Reading a nanobody interface on succinate dehydrogenase

The target is a protein sequence from Alphaproteobacteria, annotated as succinate dehydrogenase. The site is a mostly helical stretch near its C-terminus, and the binder is a nanobody.

Target sequence: MPVSRTKSLLAIATLALSGCVAGESMMQETTRSLARTAVNGAANHYLPGVNVSPYTDCVINNAQTGELMQLAQYASAGANGATQAWPVVRTIASRPEATQCLIQSLSATDLLKVGGASL

Starting nanobody: DVQLVESGGGLVNPGGSLRLSCAASGRTSSILIIGWFRQAPGKEREFVVAILKDRALHDAVSLEGRFTISRDNAKNTVYLQINSLRPEDTAVYYCASTSRIIGDRYKREDAYDYWGQGTLVTVSS

Structure prediction before any mutation:
């Protein structure tokens, strides 16, 4: 009976687990990149003149996995993507951790503009 | 919780100056805006000035530079300097704070979560 088959099965399982982890990491980075595109689009539309990069960073870094997946879908929704993304963005930005991020990252002028958008 | 204590009120002559203090304690690192309001006898409480980070926030009808707001982060204290005092400045002065991003609602009482008990400024007529 081939003892090497048992070692081969263990090695295959190890590679499969490593491949699944690498695939999940790649999907997570793709999802975050698309979600960032959606957040940038929504912020450009609803927060004209705000420095979008730090705003988007605070939103993405405080989003739940399901919210990132929703935002990623809206990145390719065409003309309505910003409108669809905005309610999700507002929900994330209203969290204490995201609010603290925004306070630290945005100028006073930008914080006033963000607050004017009914954040 | 945040606790706010005003001090520095008193009786002053017209044309005088007064510096009010708003000392904050508790979870002070969460404070975004500290605002000053005042309530004259028989009137509604009205916005005076606020501070966001190091930026003074005024009402569009804020008259002249008689009211200057500043902060001392080491003491967790915001100051309101009132110069050229007039009898119509007689009021109880309140400080208030919020940790929310509220836009131009900084002029509204309902945007503020914590309030001091007030300090009385009386300008003799």
């Amino acid at each position: 009976m081939p003892v090497s088959r048992t070692k081969s099965l263990l090695a295959i399982a190890t590679l499969a687990l490593s491949g699944c982890v690498a695939g999940e990491s790649m999907m997570q980075e793709t999802t975050r990149s698309l979600a960032r595109t959606a957040v940038n689009g929504a912020a450009n539309h609803y927060l004209p003149g705000v420095n979008v990069s730090p705003y988007t960073d605070c939103v993405i870094n405080n989003a739940q996995t399901g919210e990132l997946m929703q935002l990623a879908q809206y990145a390719s929704a065409g003309a309505n993507g910003a409108t669809q993304a905005w309610p999700v963005v507002r929900t994330i930005a209203s969290r204490p951790e995201a609010t603290q991020c925004l306070i630290q990252s945005l100028s006073a002028t930008d914080l006033l503009k963000v607050g004017g958008a009914s954040l | 919780d945040v606790q706010l204590v005003e001090s520095g009120g008193g009786l002053v002559n017209p044309g005088g100056s007064l510096r009010l203090s708003c000392a904050a304690s508790g979870r002070t690192s969460s404070i975004l805006i500290i605002g000053w309001f005042r309530q004259a006898p028989g009137k509604e409480r009205e916005f005076v000035v606020a501070i966001l980070k190091d930026r003074a926030l005024h009402d569009a009808v804020s008259l002249e530079g008689r009211f200057t707001i500043s902060r001392d982060n080491a003491k967790n204290t915001v100051y309101l300097q009132i110069n050229s005092l007039r009898p119509e400045d007689t009021a109880v002065y309140y400080c208030a704070s919020t940790s929310r991003i509220i836009g131009d609602r900084y002029k509204r009482e309902d945007a503020y979560d914590y309030w001091g008990q007030g300090t009385l400024v009386t300008v003799s007529s």

Numbering runs sequentially along each chain, with no antibody scheme. All structures are modelled, and every verdict on binding is a prediction from those models rather than a measurement. Each trial modifies the parent sequence, meaning the best design so far, and is compared with it.

Trial 1. The L52→I plus I101→V variant is predicted to bind the target less avidly than the parent sequence. In CDR2, isoleucine keeps target L111 and L112 but loses A108. In CDR3, the shorter valine gives up target T99, L102 and L111, keeps V114 and picks up G115. Binder R105 also gains target L119. Either replacement could be responsible, and neither is kept.

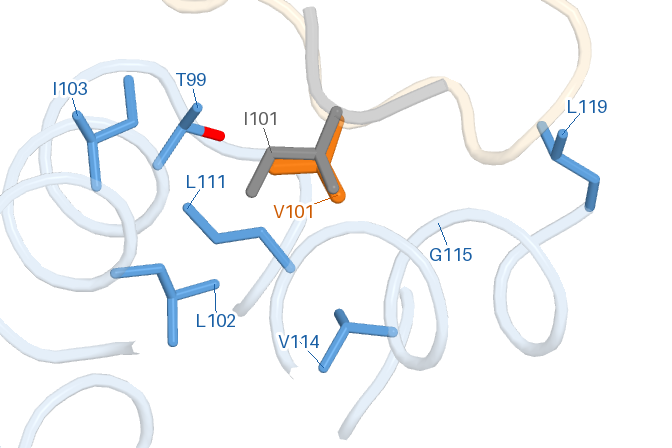
I101→V near target T99, L102, L111 and V114, with the old side chain gray, the new one orange and target residues blue. In every panel, a dashed line is a polar contact in that particular model; the description keeps to bonds found in a majority of the models.

Trial 2. Against the target, I101→L with D104→Y makes for a better predicted binder. Of its predecessor's partners, the leucine retains only target T99. Binder D104 has no stable contact, whereas tyrosine rests against target L112. An aromatic ring plausibly suits that greasy side chain better than a carboxylate does, although the two replacements aren't tested separately. Both enter the parent sequence.

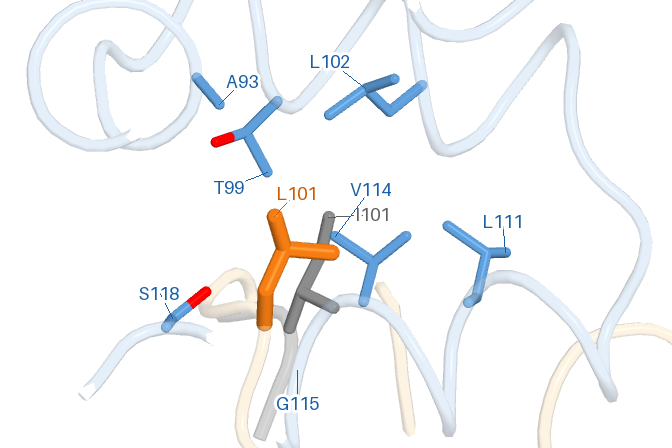
I101→L with target T99, L102, L111 and V114.

Trial 3. The L32→H plus L52→H variant, modelled with the target, is seemingly a much weaker binder. In the parent, L32 in CDR1 lies against target I103, and L52 against target A108, L111 and L112. The variant can't be placed reliably, so its contacts are unknown. Polar imidazole rings are presumably a poor match for these hydrocarbon surfaces. Both leucines stay.

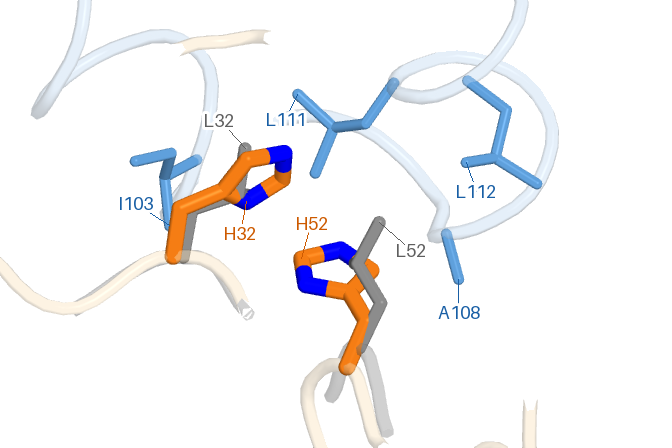
L52→H and L32→H with target I103, A108, L111 and L112.

Trial 4. Carrying S30→N and L101→V, the binder is predicted to bind worse than the parent sequence. Serine in CDR1 grazes target Q100 and I103, while asparagine grazes only Q100. Valine trades target T99 for I103, L111 and L119. Those hydrophobic partners look attractive, so the contacts don't readily explain the decline. The pair is dropped.

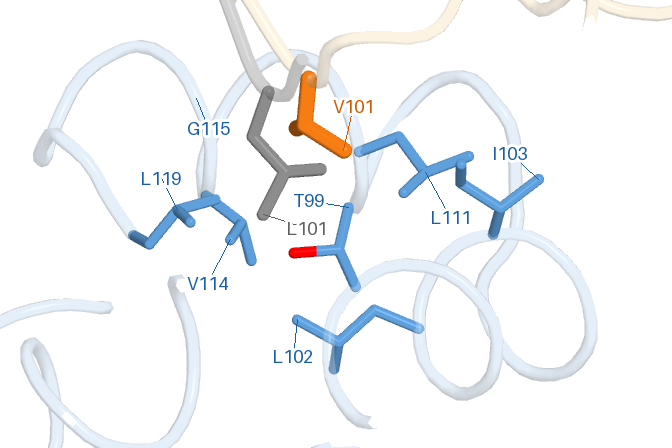
L101→V with target T99, I103, L111 and L119.

Trial 5. With L52→W and S99→R applied, predicted binding is greatly reduced. No trustworthy pose emerges. Tryptophan may be too big for the space leucine fills against target A108, L111 and L112. Arginine also brings length and charge to a CDR3 position that only skims target T99 and I103, so either could be the problem. The parent stands.

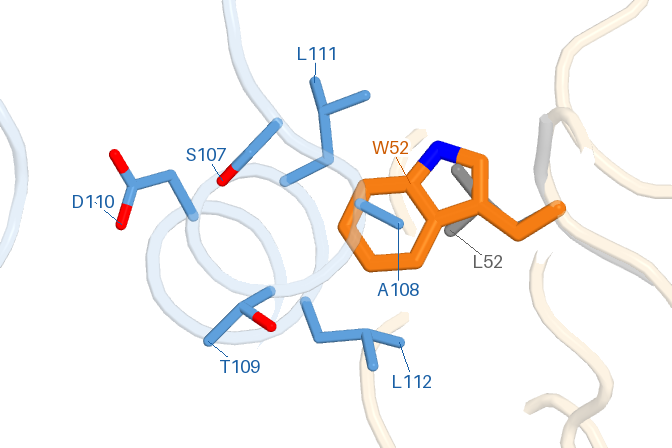
L52→W near target A108, L111 and L112, with the variant overlaid on the parent's pose.

Trial 6. Here's my read on G103→V: a predicted loss in affinity. This CDR3 glycine lightly touches target L112, G115 and G116. Valine makes firmer contact with L112 and G115, but target L112 also loses binder Y106 and gains binder R55. I infer that a side chain here disturbs the neighbouring packing or restricts the loop's shape. Glycine stays.

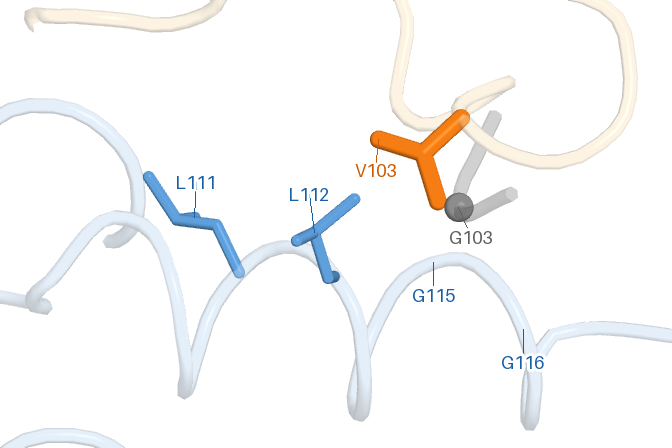
G103→V with target L111, L112, G115 and G116.

Trial 7. The I102→A plus R105→S variant is predicted to bind less avidly than the parent sequence. Alanine brushes target G115 just as isoleucine does, and serine loses arginine's faint contact with target L119. So little changes at the interface that the cause is unclear, though the larger side chains may help support CDR3. Neither replacement is adopted.

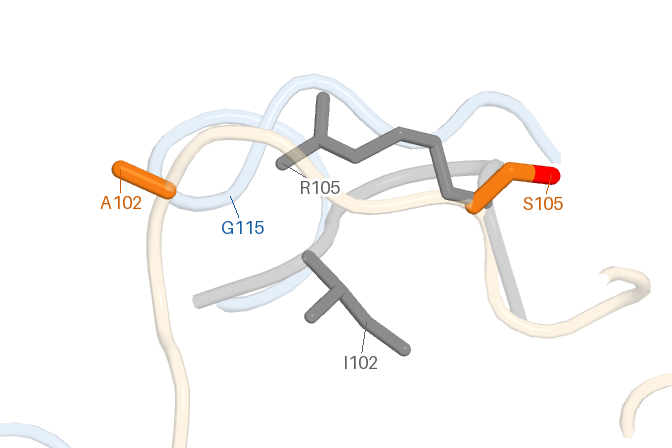
I102→A and R105→S near target G115, with the parent overlaid on the variant's pose.

Trial 8. Against the target, S30→N with L52→F makes for a far worse predicted binder. Asparagine loses serine's light contacts with target Q100 and I103. Phenylalanine keeps target A108 and L111 but misses L112, and target L111 exchanges binder K53 for binder L101. The ring may fit poorly and unsettle its neighbour K53, though the asparagine could contribute too. Both are discarded.

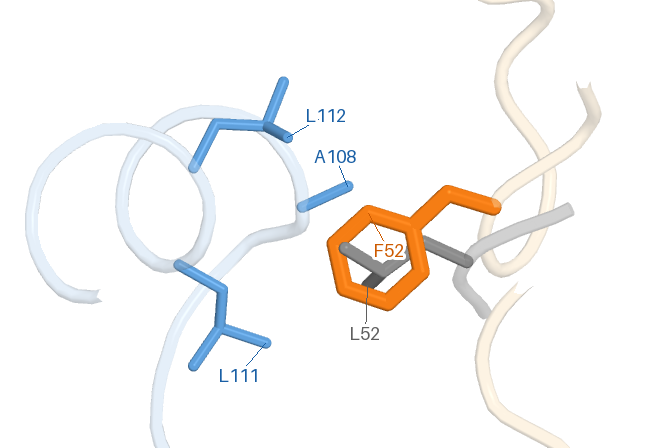
L52→F with target A108, L111 and L112.

Trial 9. The L57→E plus Y104→R variant, as modelled, is seemingly a much weaker binder. Binder L57 in CDR2 and Y104 in CDR3 both lean on target L112 in the parent, and the variant has no dependable pose. A likely reason is that charged groups are costly to bury against a leucine, but I can't divide the blame. The parent is unchanged.

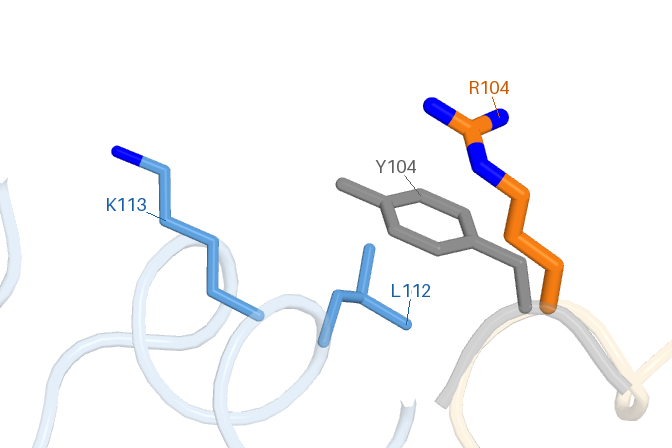
Y104→R with target L112 and K113.

Trial 10. Carrying I102→L and Y104→P, the binder is expected to bind far worse than the parent sequence. Binder position 102 still just grazes target G115. Proline gives up tyrosine's contact with target L112 and only skims G116, while binder R55 picks up L112. Losing the ring and constraining the backbone seems the likelier cause, though proline isn't tested alone. Neither is kept.

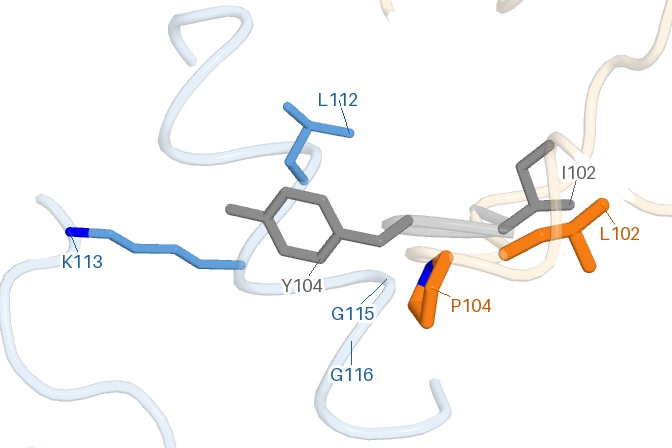
Y104→P and I102→L with target L112, K113, G115 and G116.

Trial 11. With K53→T applied, computed binding is sharply reduced. This CDR2 lysine hydrogen-bonds to the backbone of target I103 and L106 and lies against target L111. Threonine merely rests on I103. Lysine's long hydrocarbon stem can cover a leucine while its amino group reaches backbone carbonyls, and threonine appears too short for either job. K53 stays.

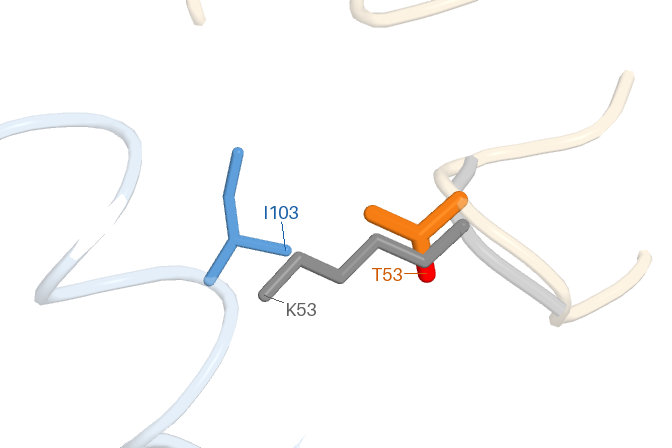
K53→T near target I103, with the parent overlaid on the variant's pose.

Trial 12. Here's my read on L52→I: a predicted gain in affinity. Both side chains contact target A108, L111 and L112, so the partners alone don't explain it. Isoleucine branches closer to the backbone and may fit the same space more snugly. This casts suspicion on I101→V in trial 1, although the parent was different there. I52 is carried forward.

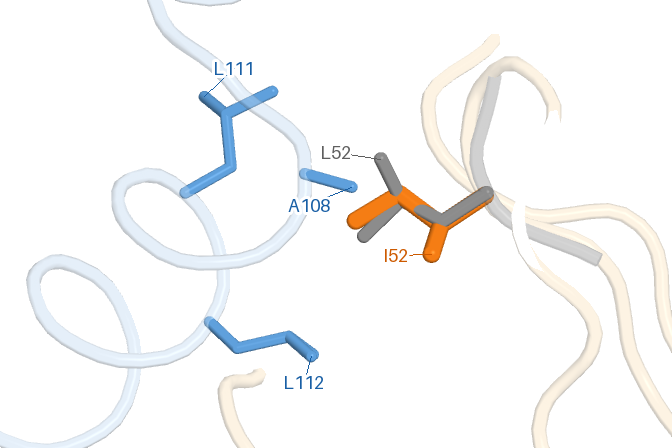
L52→I with target A108, L111 and L112.

Trial 13. The L32→W plus G103→L variant is expected to bind much less avidly than the parent sequence. Binder L32 now sits against target I103 and L111, and binder G103 skims target L112, G115 and G116. The variant yields no convincing pose. Both replacements add bulk, so crowding is plausible at either position. Neither is retained.

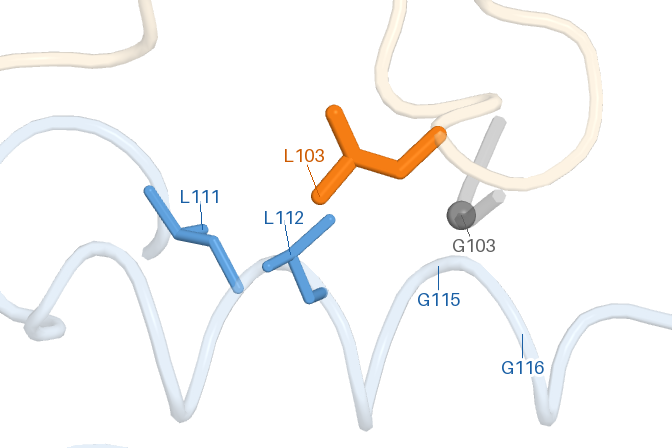
G103→L with target L111, L112, G115 and G116.

Trial 14. Against the target, L57→G makes for a worse predicted binder. Glycine has no side chain to cover target L112, and binder I52 also loses target L111. This suggests that the leucine both supplies hydrophobic contact and helps keep CDR2 seated. L57 stays.

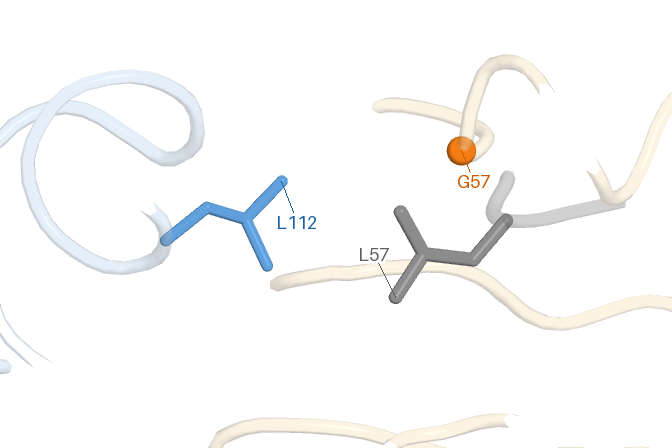
L57→G with target L112.

Trial 15. The S30→T plus I31→T variant, as modelled, is seemingly a weaker binder. Both CDR1 positions still graze target I103, and T30 adds faint contacts with target P96 and Q100. Further away, binder I52 loses target A108 and binder R105 loses target L119. Changes at the rim may be shifting the whole nanobody a little. The pair is dropped.

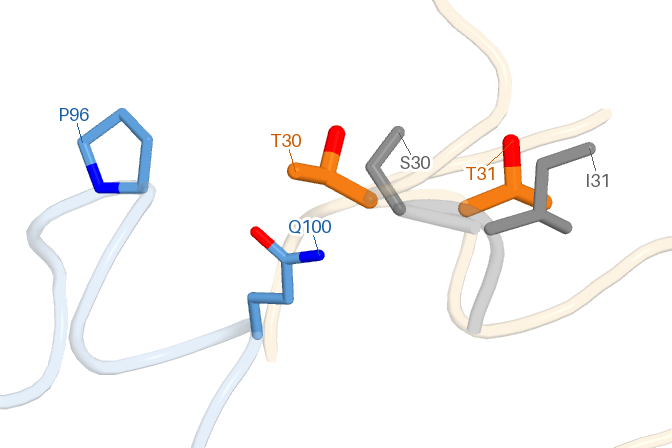
S30→T and I31→T with target P96 and Q100.

The best design overall comes from trial 12 and carries L52→I, I101→L and D104→Y. It is predicted to bind far better than the starting nanobody, and its interface is modelled with confidence.

Final sequence: DVQLVESGGGLVNPGGSLRLSCAASGRTSSILIIGWFRQAPGKEREFVVAIIKDRALHDAVSLEGRFTISRDNAKNTVYLQINSLRPEDTAVYYCASTSRLIGYRYKREDAYDYWGQGTLVTVSS

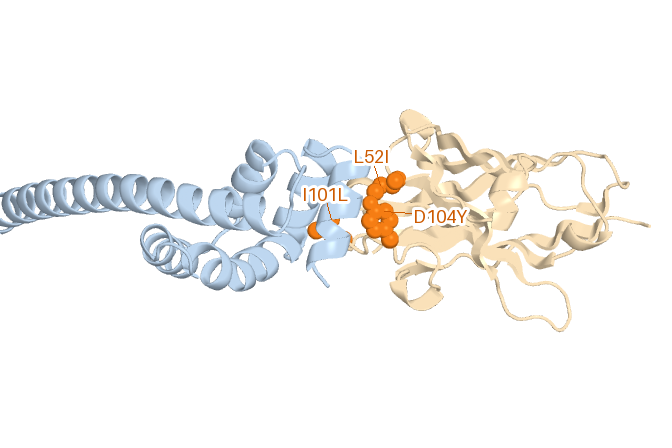
The whole final complex, with the target pale blue, the binder pale orange and side chains that differ from the start as orange spheres.

So what does this target want? The predictions favor close hydrophobic cover of target I103, A108, L111 and L112. On the binder, that means leucine at 32, a medium aliphatic side chain at 52 (isoleucine does best), leucine at 57 and tyrosine at 104. They also favor lysine at binder position 53, bonding to the backbone of target I103 and L106.

Around that core, binder L101 meets target T99 and binder R105 meets target L119. Binder S29 and R55 hydrogen-bond to target Q100 and T109 respectively, though neither is varied here.

The predictions argue against shortening binder K53, removing the L57 side chain or adding bulk at binder G103. With less certainty, because these changes come in pairs, they disfavor rings at binder positions 32 and 52, charge at 57 and 104, proline at 104, valine at 101 and replacing S30. Extra contacts alone don't ensure a predicted gain.